The target was an Rrf2 family transcriptional regulator from Candidatus Falkowbacteria.

Target sequence: MFQISAKTDYGLLIMLELARHTDQVVPLSPLAKRLKVSSPYLSQIANHLQKAGLIISREGSGGGYTLARPASKIEVMSVLEALSGEMKVRCTHSGGACPHFRDCGLKSAWPILIDDIKLSLSKRTLSSLLKQTI

Starting antibody Fv, with heavy (HC) and light (LC) chains each numbered sequentially: VH: EVQLVESGGGLVQPGGSLRLSCEASEIISNNYSMNWVRQAPGKGLEWVSIIDPKNYIDYADSVKGRFTISRDNSKNTMYLQMNSLRAEDTAVYYCARDLLPRTPGFWGQGTLVTVSS VL: QSVLTQPPSVSAAPGQKVTISCSGSSSNIGRFFVSWYQQLPGTAPKLLIYDNNKRPSGIPDRFSGSKSGTSATLGITGLQTGDEADYYCGTYDEDLEYMVFGGGTKLTVL

Predicted starting complex, target first:
């Protein structure tokens, strides 16, 4: 039903790589090589994560990134929203721009369903996800 | 040159409330995490709370549910609302701006809070 | 009592060198960057060392930091009477899930 985009998948992999190396500045080019994607592509994804306040660009020898806060304090939902935008449906986001808004039997149900999904994902931290990847 | 000035400390009875302010000389809200760190008389440093540029907030367990960090970007000021104060909350309270994540690099002079009957 | 252990005091004569240790565990010093702070008598703390061994602007190179395993060390050479202060290590602890400081070390310059 739901499909995770390649951007979201690689963004989570960036976050997990940073979470494994919490006392060093982590360059992305070794990760890009392992994943067989271009370094500019990972850097573009890292830029979205940085703008969301999840990672910090570090200057110096070779450059790289660190997490903006500890992995146990980063919700997986925050990473997903940084890469795919806020989870929403047309009817609730658009404030009635949907052509069926007046008569839609789901307009009160979608906010409830979306909130349940958000709540479930917000219970997962980057550190809990890291434990699952081994 | 970042200057941080705390105010609002004083004497308060147990169970009382107090609001601390930290005014910064430069715009701090868009780029830097801000912390409260306290020091009981004759004791060491204890981290209290943080607010980051994206409004992520966290607290030490000892103050959760009693203290609330906030900021007003239009006044370049951070606040700590302290409720249900206890004798063990007696300390000098410092505000501090991070240089890097979890690394308070710029500190104010502190304001003394005394919780006593 | 902090999860980061420092000696309560150290002393040395002007011009000498001193080291201050900070002992932790795999949940803190073993995983996260260490910082060091100087607190002169009656003043606020000041950042001396960040990222284990880097100095902020304005900190002289006679202050140094290092980290090995679960321990960190602050080194001070060419001691001056103005270095008499309390010194704290700081880092994140993943089990406690917040920032912790060592108990502090009082440096006396005799």
């Amino acid at each position: 039903m739901f499909q995770i985009s390649a951007k979201t998948d690689y963004g989570l992999l960036i976050m997990l790589e940073l979470a494994r190396h919490t006392d060093q500045v982590v360059p992305l080019s070794p990760l890009a090589k392992r994943l067989k994607v271009s370094s500019p592509y990972l850097s573009q994804i890292a830029n979205h994560l940085q703008k969301a306040g999840l990672i910090i660009s570090r200057e110096g020898s070779g450059g790289g990134y660190t997490l903006a806060r500890p992995a146990s304090k980063i919700e997986v939902m925050s990473v997903l929203e940084a890469l795919s935008g806020e989870m929403k449906v047309r009817c609730t986001h658009s404030g009635g721009a949907c052509p069926h808004f007046r008569d839609c039997g789901l307009k009160s149900a979608w906010p409830i369903l979306i909130d349940d999904i958000k709540l479930s994902l917000s219970k997962r931290t980057l550190s809990s996800l890291l434990k699952q990847t081994i | 040159e970042v200057q941080l000035v705390e105010s609002g400390g004083g004497l308060v009875q147990p169970g009382g409330s107090l609001r601390l302010s930290c005014e910064a000389s430069e715009i701090i809200s868009n780029n830097y995490s801000m912390n409260w760190v306290r020091q009981a008389p004759g004791k060491g440093l204890e981290w209290v709370s943080i607010i980051d540029p994206k409004n992520y907030i966290d607290y030490a367990d000892s103050v959760k549910g009693r203290f609330t960090i906030s900021r007003d970007n239009s006044k370049n000021t951070m606040y700590l609302q302290m409720n249900s104060l206890r004798a063990e909350d007696t300390a000098v309270y410092y505000c501090a701006r991070d240089l890097l994540p979890r690394t308070p690099g710029f500190w104010g002079q502190g304001t003394l809070v005394t919780v006593s009957s | 009592q902090s999860v980061l252990t420092q000696p309560p005091s150290v002393s040395a004569a002007p011009g000498q060198k001193v080291t201050i240790s900070c002992s932790g565990s795999s949940s803190n010093i073993g995983r996260f960057f260490v910082s060091w702070y100087q607190q002169l008598p009656g003043t606020a703390p000041k950042l001396l060392i960040y990222d284990n061994n880097k100095r902020p602007s304005g900190i002289p190179d006679r202050f140094s930091g290092s980290k090995s395993g679960t321990s960190a060390t602050l080194g001070i050479t060419g001691l001056q009477t103005g270095d008499e202060a309390d010194y704290y290590c700081g880092t994140y602890d993943e089990d406690l899930e917040y920032m912790v400081f060592g108990g502090g070390t009082k440096l006396t310059v005799l």

All structures were modeled, and every statement about binding is a prediction drawn from those models rather than a measurement.

Step 1 introduced LC R31H+Y92W, and the variant was predicted to bind more weakly than the starting design. LC Arg31, in CDR-L1, had hydrogen-bonded to the backbone of target Ala19, while its own backbone bonded to target Thr22 and Asp23. Histidine kept only the bond to Thr22. In CDR-L3, LC Tyr92 had rested against target Pro70 and hydrogen-bonded to Ser72, whereas tryptophan lay against Pro70 and Lys73 without that bond. The lost hydrogen bonds may have been costly, but the effects of the two edits could not be separated. The starting design remained the template, the best design so far and the basis for the next edit.

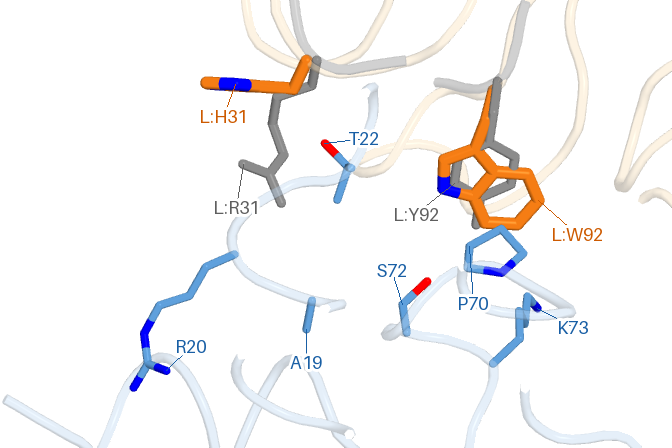
LC R31H+Y92W near target Ala19, Thr22, Pro70, Ser72 and Lys73, with old side chains in gray, new ones in orange and target residues in blue. These views use one predicted model apiece and draw its polar contacts as dashes; the discussion ignores those that don't recur across predictions.

In step 2, HC R102Y outperformed the template in silico. HC Arg102, in CDR-H3, had lain against Arg69 and Pro70 in a target loop, and tyrosine kept the contact with Pro70. The edit removed a positive charge from beside target Arg69 and supplied an aromatic face, which generally suits a proline ring. Either effect could explain the gain. This variant became the template.

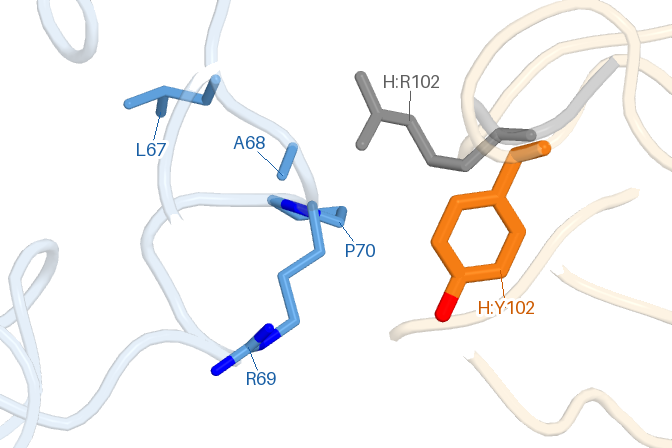
HC R102Y beside target Ala68, Arg69 and Pro70.

Step 3 combined HC Y102H+LC Y92W, which the calculation neither favored nor disfavored. Like the tyrosine before it, HC His102 touched target Pro70, though with a smaller, more polar ring. LC Trp92 extended the contact at its position from target Pro70 alone to Pro70 and Lys73. Both edits might have been neutral, or a gain from one might have offset a loss from the other. Neither was carried forward.

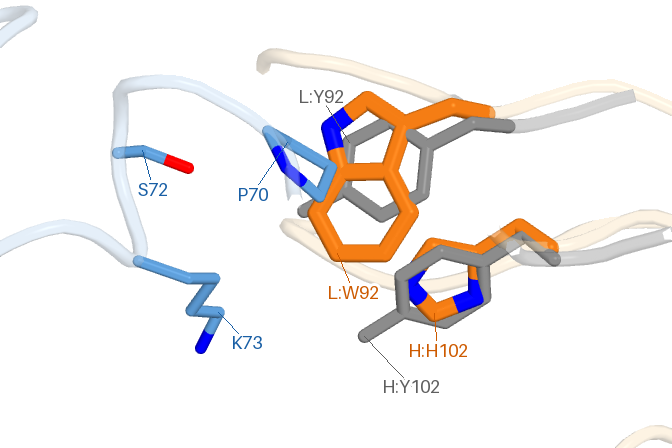
HC Y102H+LC Y92W with target Pro70, Ser72 and Lys73.

HC P101T, in step 4, was predicted to be harmful. The CDR-H3 proline had fitted against target Ile56, on a strand, and Ala68, in a nearby loop. Threonine hydrogen-bonded to the backbone of Ala68 and touched Ala68 and Arg69, but no longer reached Ile56. The new bond apparently did not repay the loss of that hydrophobic contact, and perhaps of the rigidity that proline gives a loop. HC Pro101 was retained.

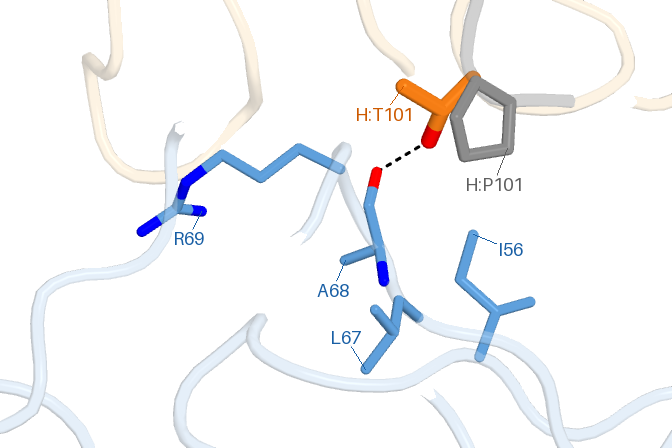
HC P101T near target Ile56, Ala68 and Arg69.

The step 5 edit, HC Y56Q, was predicted to be harmless but brought no advantage. HC Tyr56, in CDR-H2, had lain along target Arg69 and Lys73. Glutamine stayed against Arg69 and formed a hydrogen bond with it. Nearby, HC Asp58 gained a close contact with target Lys73, while HC Lys54 lost its contact with target Ala52. These exchanges seemed to balance, suggesting that an aromatic ring was not essential here. The template was unchanged.

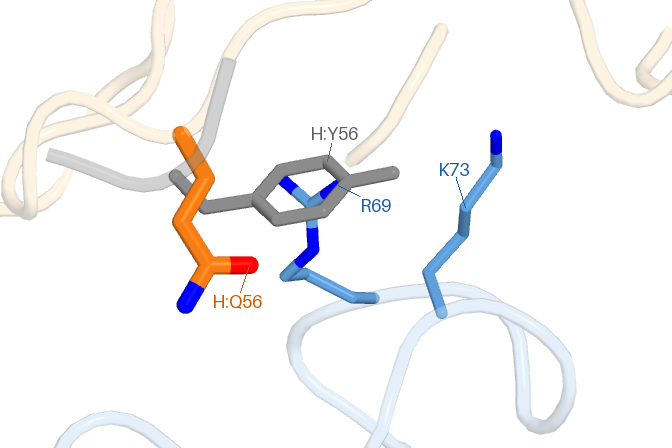
HC Y56Q alongside target Arg69 and Lys73.

In step 6, HC Y56P+LC F33S was strongly disfavored by the calculation. The variant could not be placed reliably on the target, so its contacts were unknown. In the template, HC Tyr56 met target Arg69 and Lys73, and LC Phe33 of CDR-L1 covered target Asp23 and Gln24. The pair thus removed aromatic surface from two separate parts of the interface, and proline may also have distorted CDR-H2. The loss could not be assigned to either edit alone, and both were discarded.

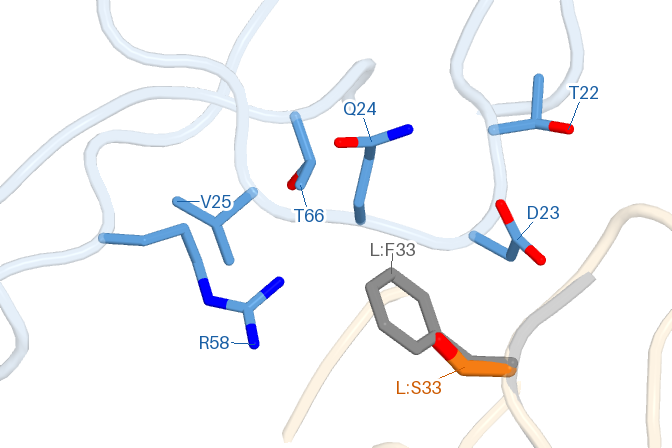
LC F33S, with the variant laid onto the earlier design's pose, near target Asp23, Gln24, Val25 and Thr66.

With LC D51T in step 7, the antibody was predicted to bind more weakly. LC Asp51, in CDR-L2, had formed a salt bridge with Arg58 on a target strand, and the uncharged threonine made no lasting contact with the target. Other changes looked useful: LC Phe33 reached target Thr66, LC Asn52 hydrogen-bonded to the backbone of target Asp23, and LC Lys54 no longer sat near the similarly charged Arg58. The salt bridge was probably worth more than all of these, and the aspartate stayed.

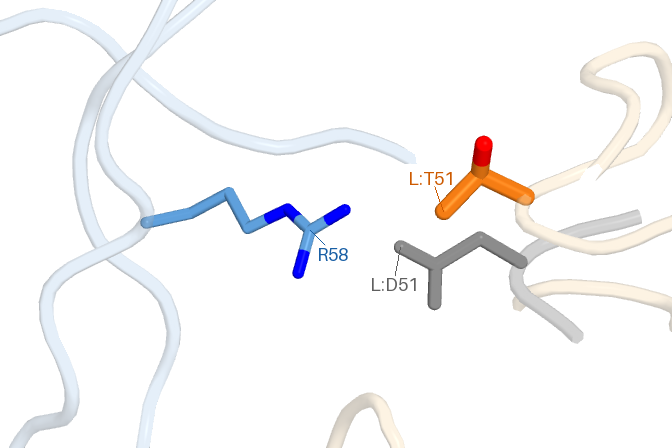
LC D51T opposite target Arg58.

Step 8 tested HC K54I, which underperformed in silico. At this CDR-H2 position, lysine and isoleucine both touched target Ala52, at the end of a helix, and the adjacent Gly53, so the contacts did not explain the result. A flexible, positively charged side chain may suit the exposed backbone carbonyls of a helix end better than a branched hydrophobic one. The template kept its lysine.

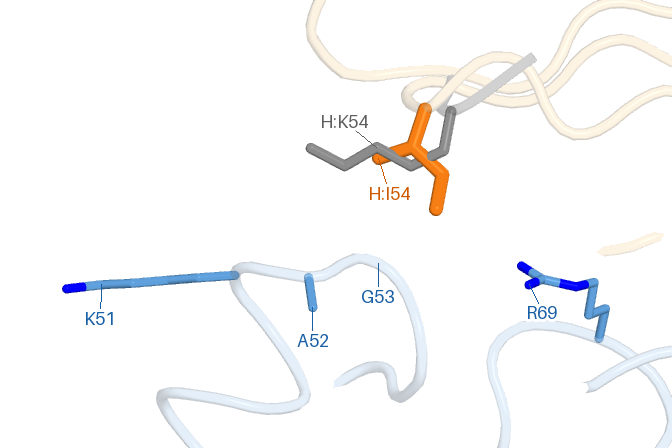
HC K54I near target Lys51, Ala52 and Gly53.

In step 9, LC Y92W was made alone, and the variant was predicted to bind more tightly. Tyrosine had touched only target Pro70, whereas the larger indole ring spanned Pro70 and Lys73, a plausible source of the gain. HC Tyr102 also reached target Arg69, and HC Asp58 came against target Lys73. That lysine, however, lost contact with HC Tyr56 and now lay near the positive charge of HC Lys64, in the framework.

Because step 3 had used the same template, this result implied that HC Y102H had cancelled the benefit of the tryptophan. It also pointed to LC R31H as the likelier liability in step 1, although that template had differed. LC Trp92 joined HC Tyr102 in the new template.

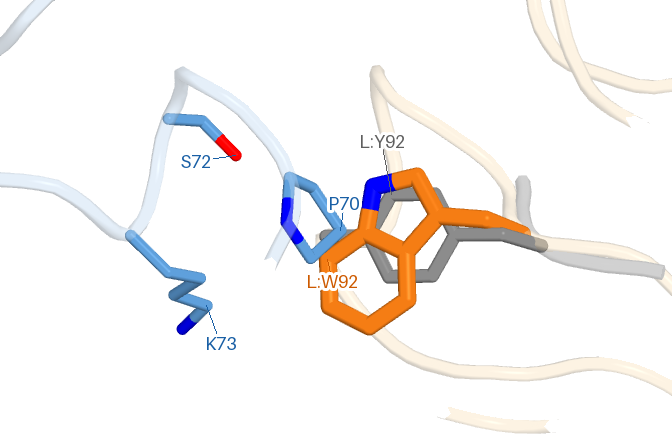
LC Y92W with target Pro70, Ser72 and Lys73.

LC F32Y, in step 10, left predicted binding essentially unchanged. Either aromatic ring at this CDR-L1 position rested against target Thr22, and the added hydroxyl made no new hydrogen bond to the target. The shared ring appeared sufficient for the contact, and the edit was not adopted.

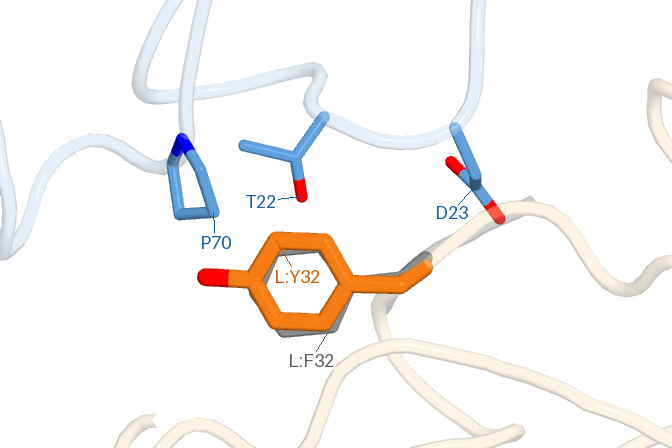
LC F32Y near target Thr22, Asp23 and Pro70.

Step 11 applied HC P101T to the updated template, and the variant was predicted to bind much more weakly. As in step 4, threonine gave up target Ile56 in exchange for a hydrogen bond to the Ala68 backbone and contact with Arg69. This time the neighboring HC Tyr102 also lost its contact with Arg69, which may explain the larger penalty. Proline, which was again retained, may therefore have helped position the adjacent ring as well as covering Ile56.

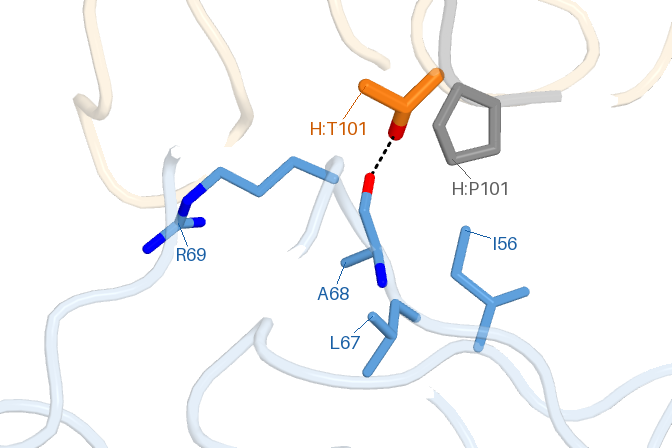
HC P101T with target Ile56, Ala68 and Arg69.

In step 12, HC L100Y+LC E94D was favored by the calculation. HC Leu100, in CDR-H3, had lain against target Arg58, and tyrosine kept that partner while offering a flat ring that can stack with a guanidinium group. In CDR-L3, LC Glu94 had made no consistent target contact, and aspartate only grazed target Pro70 and Ser72. Elsewhere, LC Arg31 lost its hydrogen bond to the target Ala19 backbone, and LC Lys54 was no longer close to target Arg58. The tyrosine seemed the more plausible contributor, but neither edit was tested alone. Both entered the template.

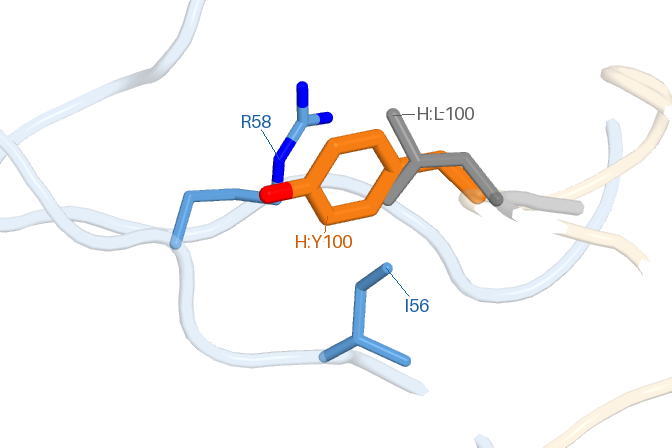
HC L100Y near target Ile56 and Arg58.

The variant carrying LC F33T, in step 13, underperformed by a wide margin in silico. LC Phe33 had covered target Asp23 and Gln24, and with threonine in its place the model found no dependable binding arrangement. A small polar side chain probably could not replace the broad surface that the ring presented to this loop. The result suggested that LC F33S could have been enough to cause the loss in step 6. Phenylalanine was kept.

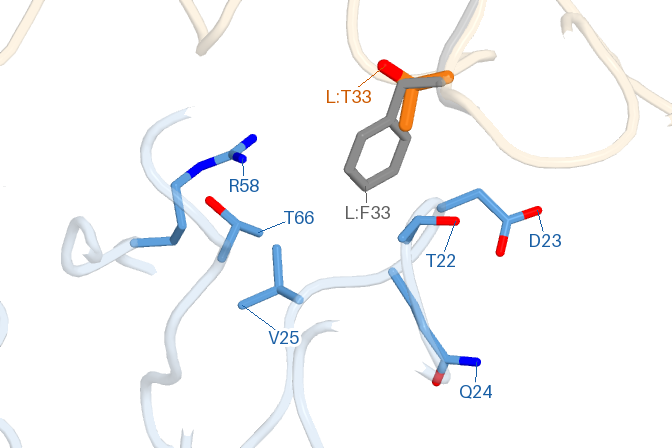
LC F33T, with the variant laid onto the earlier design's pose, near target Asp23, Gln24, Val25 and Thr66.

Step 14 introduced HC Y56D+Y102D, a pair predicted to be very harmful. Both tyrosines had lain against target Arg69, and HC Tyr102 also against Pro70. Although aspartates might seem complementary to an arginine, the position of the variant on the target was too uncertain to assign contacts. Target Arg69 already had a salt-bridge partner in HC Asp52, so the edits may have crowded negative charge together while removing the surface that covered the loop. Their individual effects were unresolved, and the template kept both tyrosines.

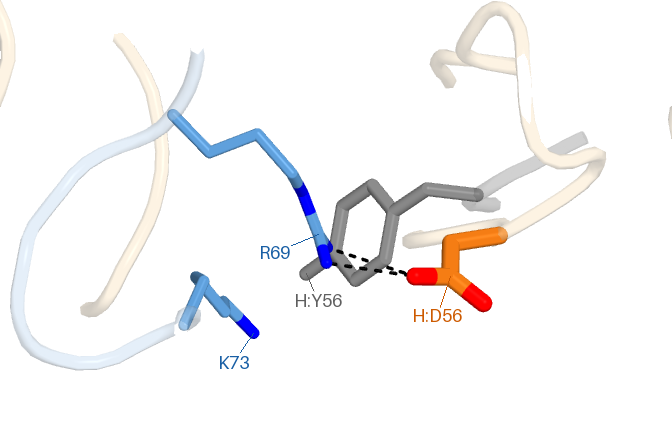
HC Y56D alongside target Arg69 and Lys73.

In step 15, LC W92Y+D94A was disfavored by the calculation. Returning to tyrosine preserved the contact with target Pro70 but not with Lys73, and HC Tyr102 no longer reached target Arg69. Alanine also gave up the faint contact of LC Asp94 with target Pro70 and Ser72. These losses undid contacts gained in step 9, making the tryptophan the likelier factor, although a contribution from position 94 could not be excluded. Neither edit was kept.

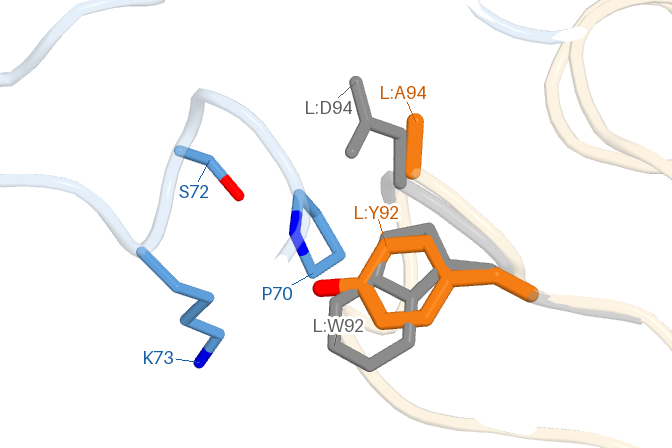
LC W92Y+D94A near target Pro70, Ser72 and Lys73.

The best design overall was the step 12 template, carrying HC L100Y+R102Y and LC Y92W+E94D. It was predicted to bind much more tightly than the starting design, and its interface was modeled with confidence.

Final sequence: VH: EVQLVESGGGLVQPGGSLRLSCEASEIISNNYSMNWVRQAPGKGLEWVSIIDPKNYIDYADSVKGRFTISRDNSKNTMYLQMNSLRAEDTAVYYCARDLYPYTPGFWGQGTLVTVSS VL: QSVLTQPPSVSAAPGQKVTISCSGSSSNIGRFFVSWYQQLPGTAPKLLIYDNNKRPSGIPDRFSGSKSGTSATLGITGLQTGDEADYYCGTWDDDLEYMVFGGGTKLTVL

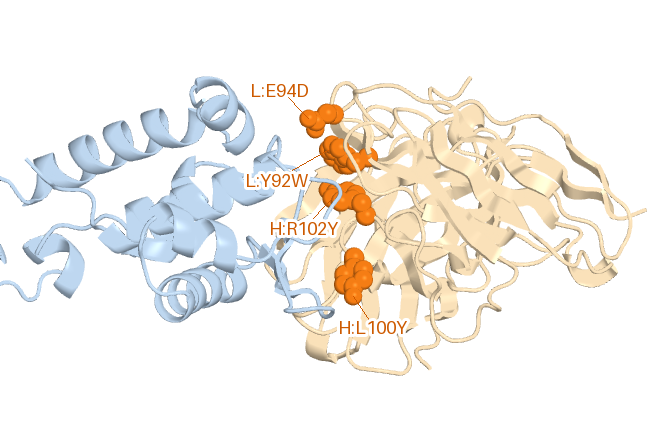
The whole final complex, with the target in pale blue, the binder in pale orange and side chains that differ from the start as orange spheres.

Overall, the predictions favored aromatic surface against this target's basic side chains and Pro70, supported by well-placed salt bridges. The target loop from Arg69 to Lys73 was best served by tyrosine at HC 102 and tryptophan at LC 92. Acidic partners, HC Asp52 for Arg69 and HC Asp58 and LC Glu97 for Lys73, were present in both the starting and final designs but were never varied. Target Arg58 was best matched by aspartate at LC 51 and, less certainly, tyrosine at HC 100, while target Ile56 and Ala68 called for proline at HC 101. Along the target loop from Thr22 to Gln24, the calculation favored phenylalanine at LC 33, accepted phenylalanine or tyrosine at LC 32, and probably preferred arginine at LC 31. Lysine was preferred to isoleucine at HC 54, whereas HC 56 accepted either tyrosine or glutamine.

The predictions argued against small polar residues at LC 33, trading the proline's hydrophobic contact for a hydrogen bond, removing the acid opposite target Arg58, and replacing both tyrosines around target Arg69 with aspartates.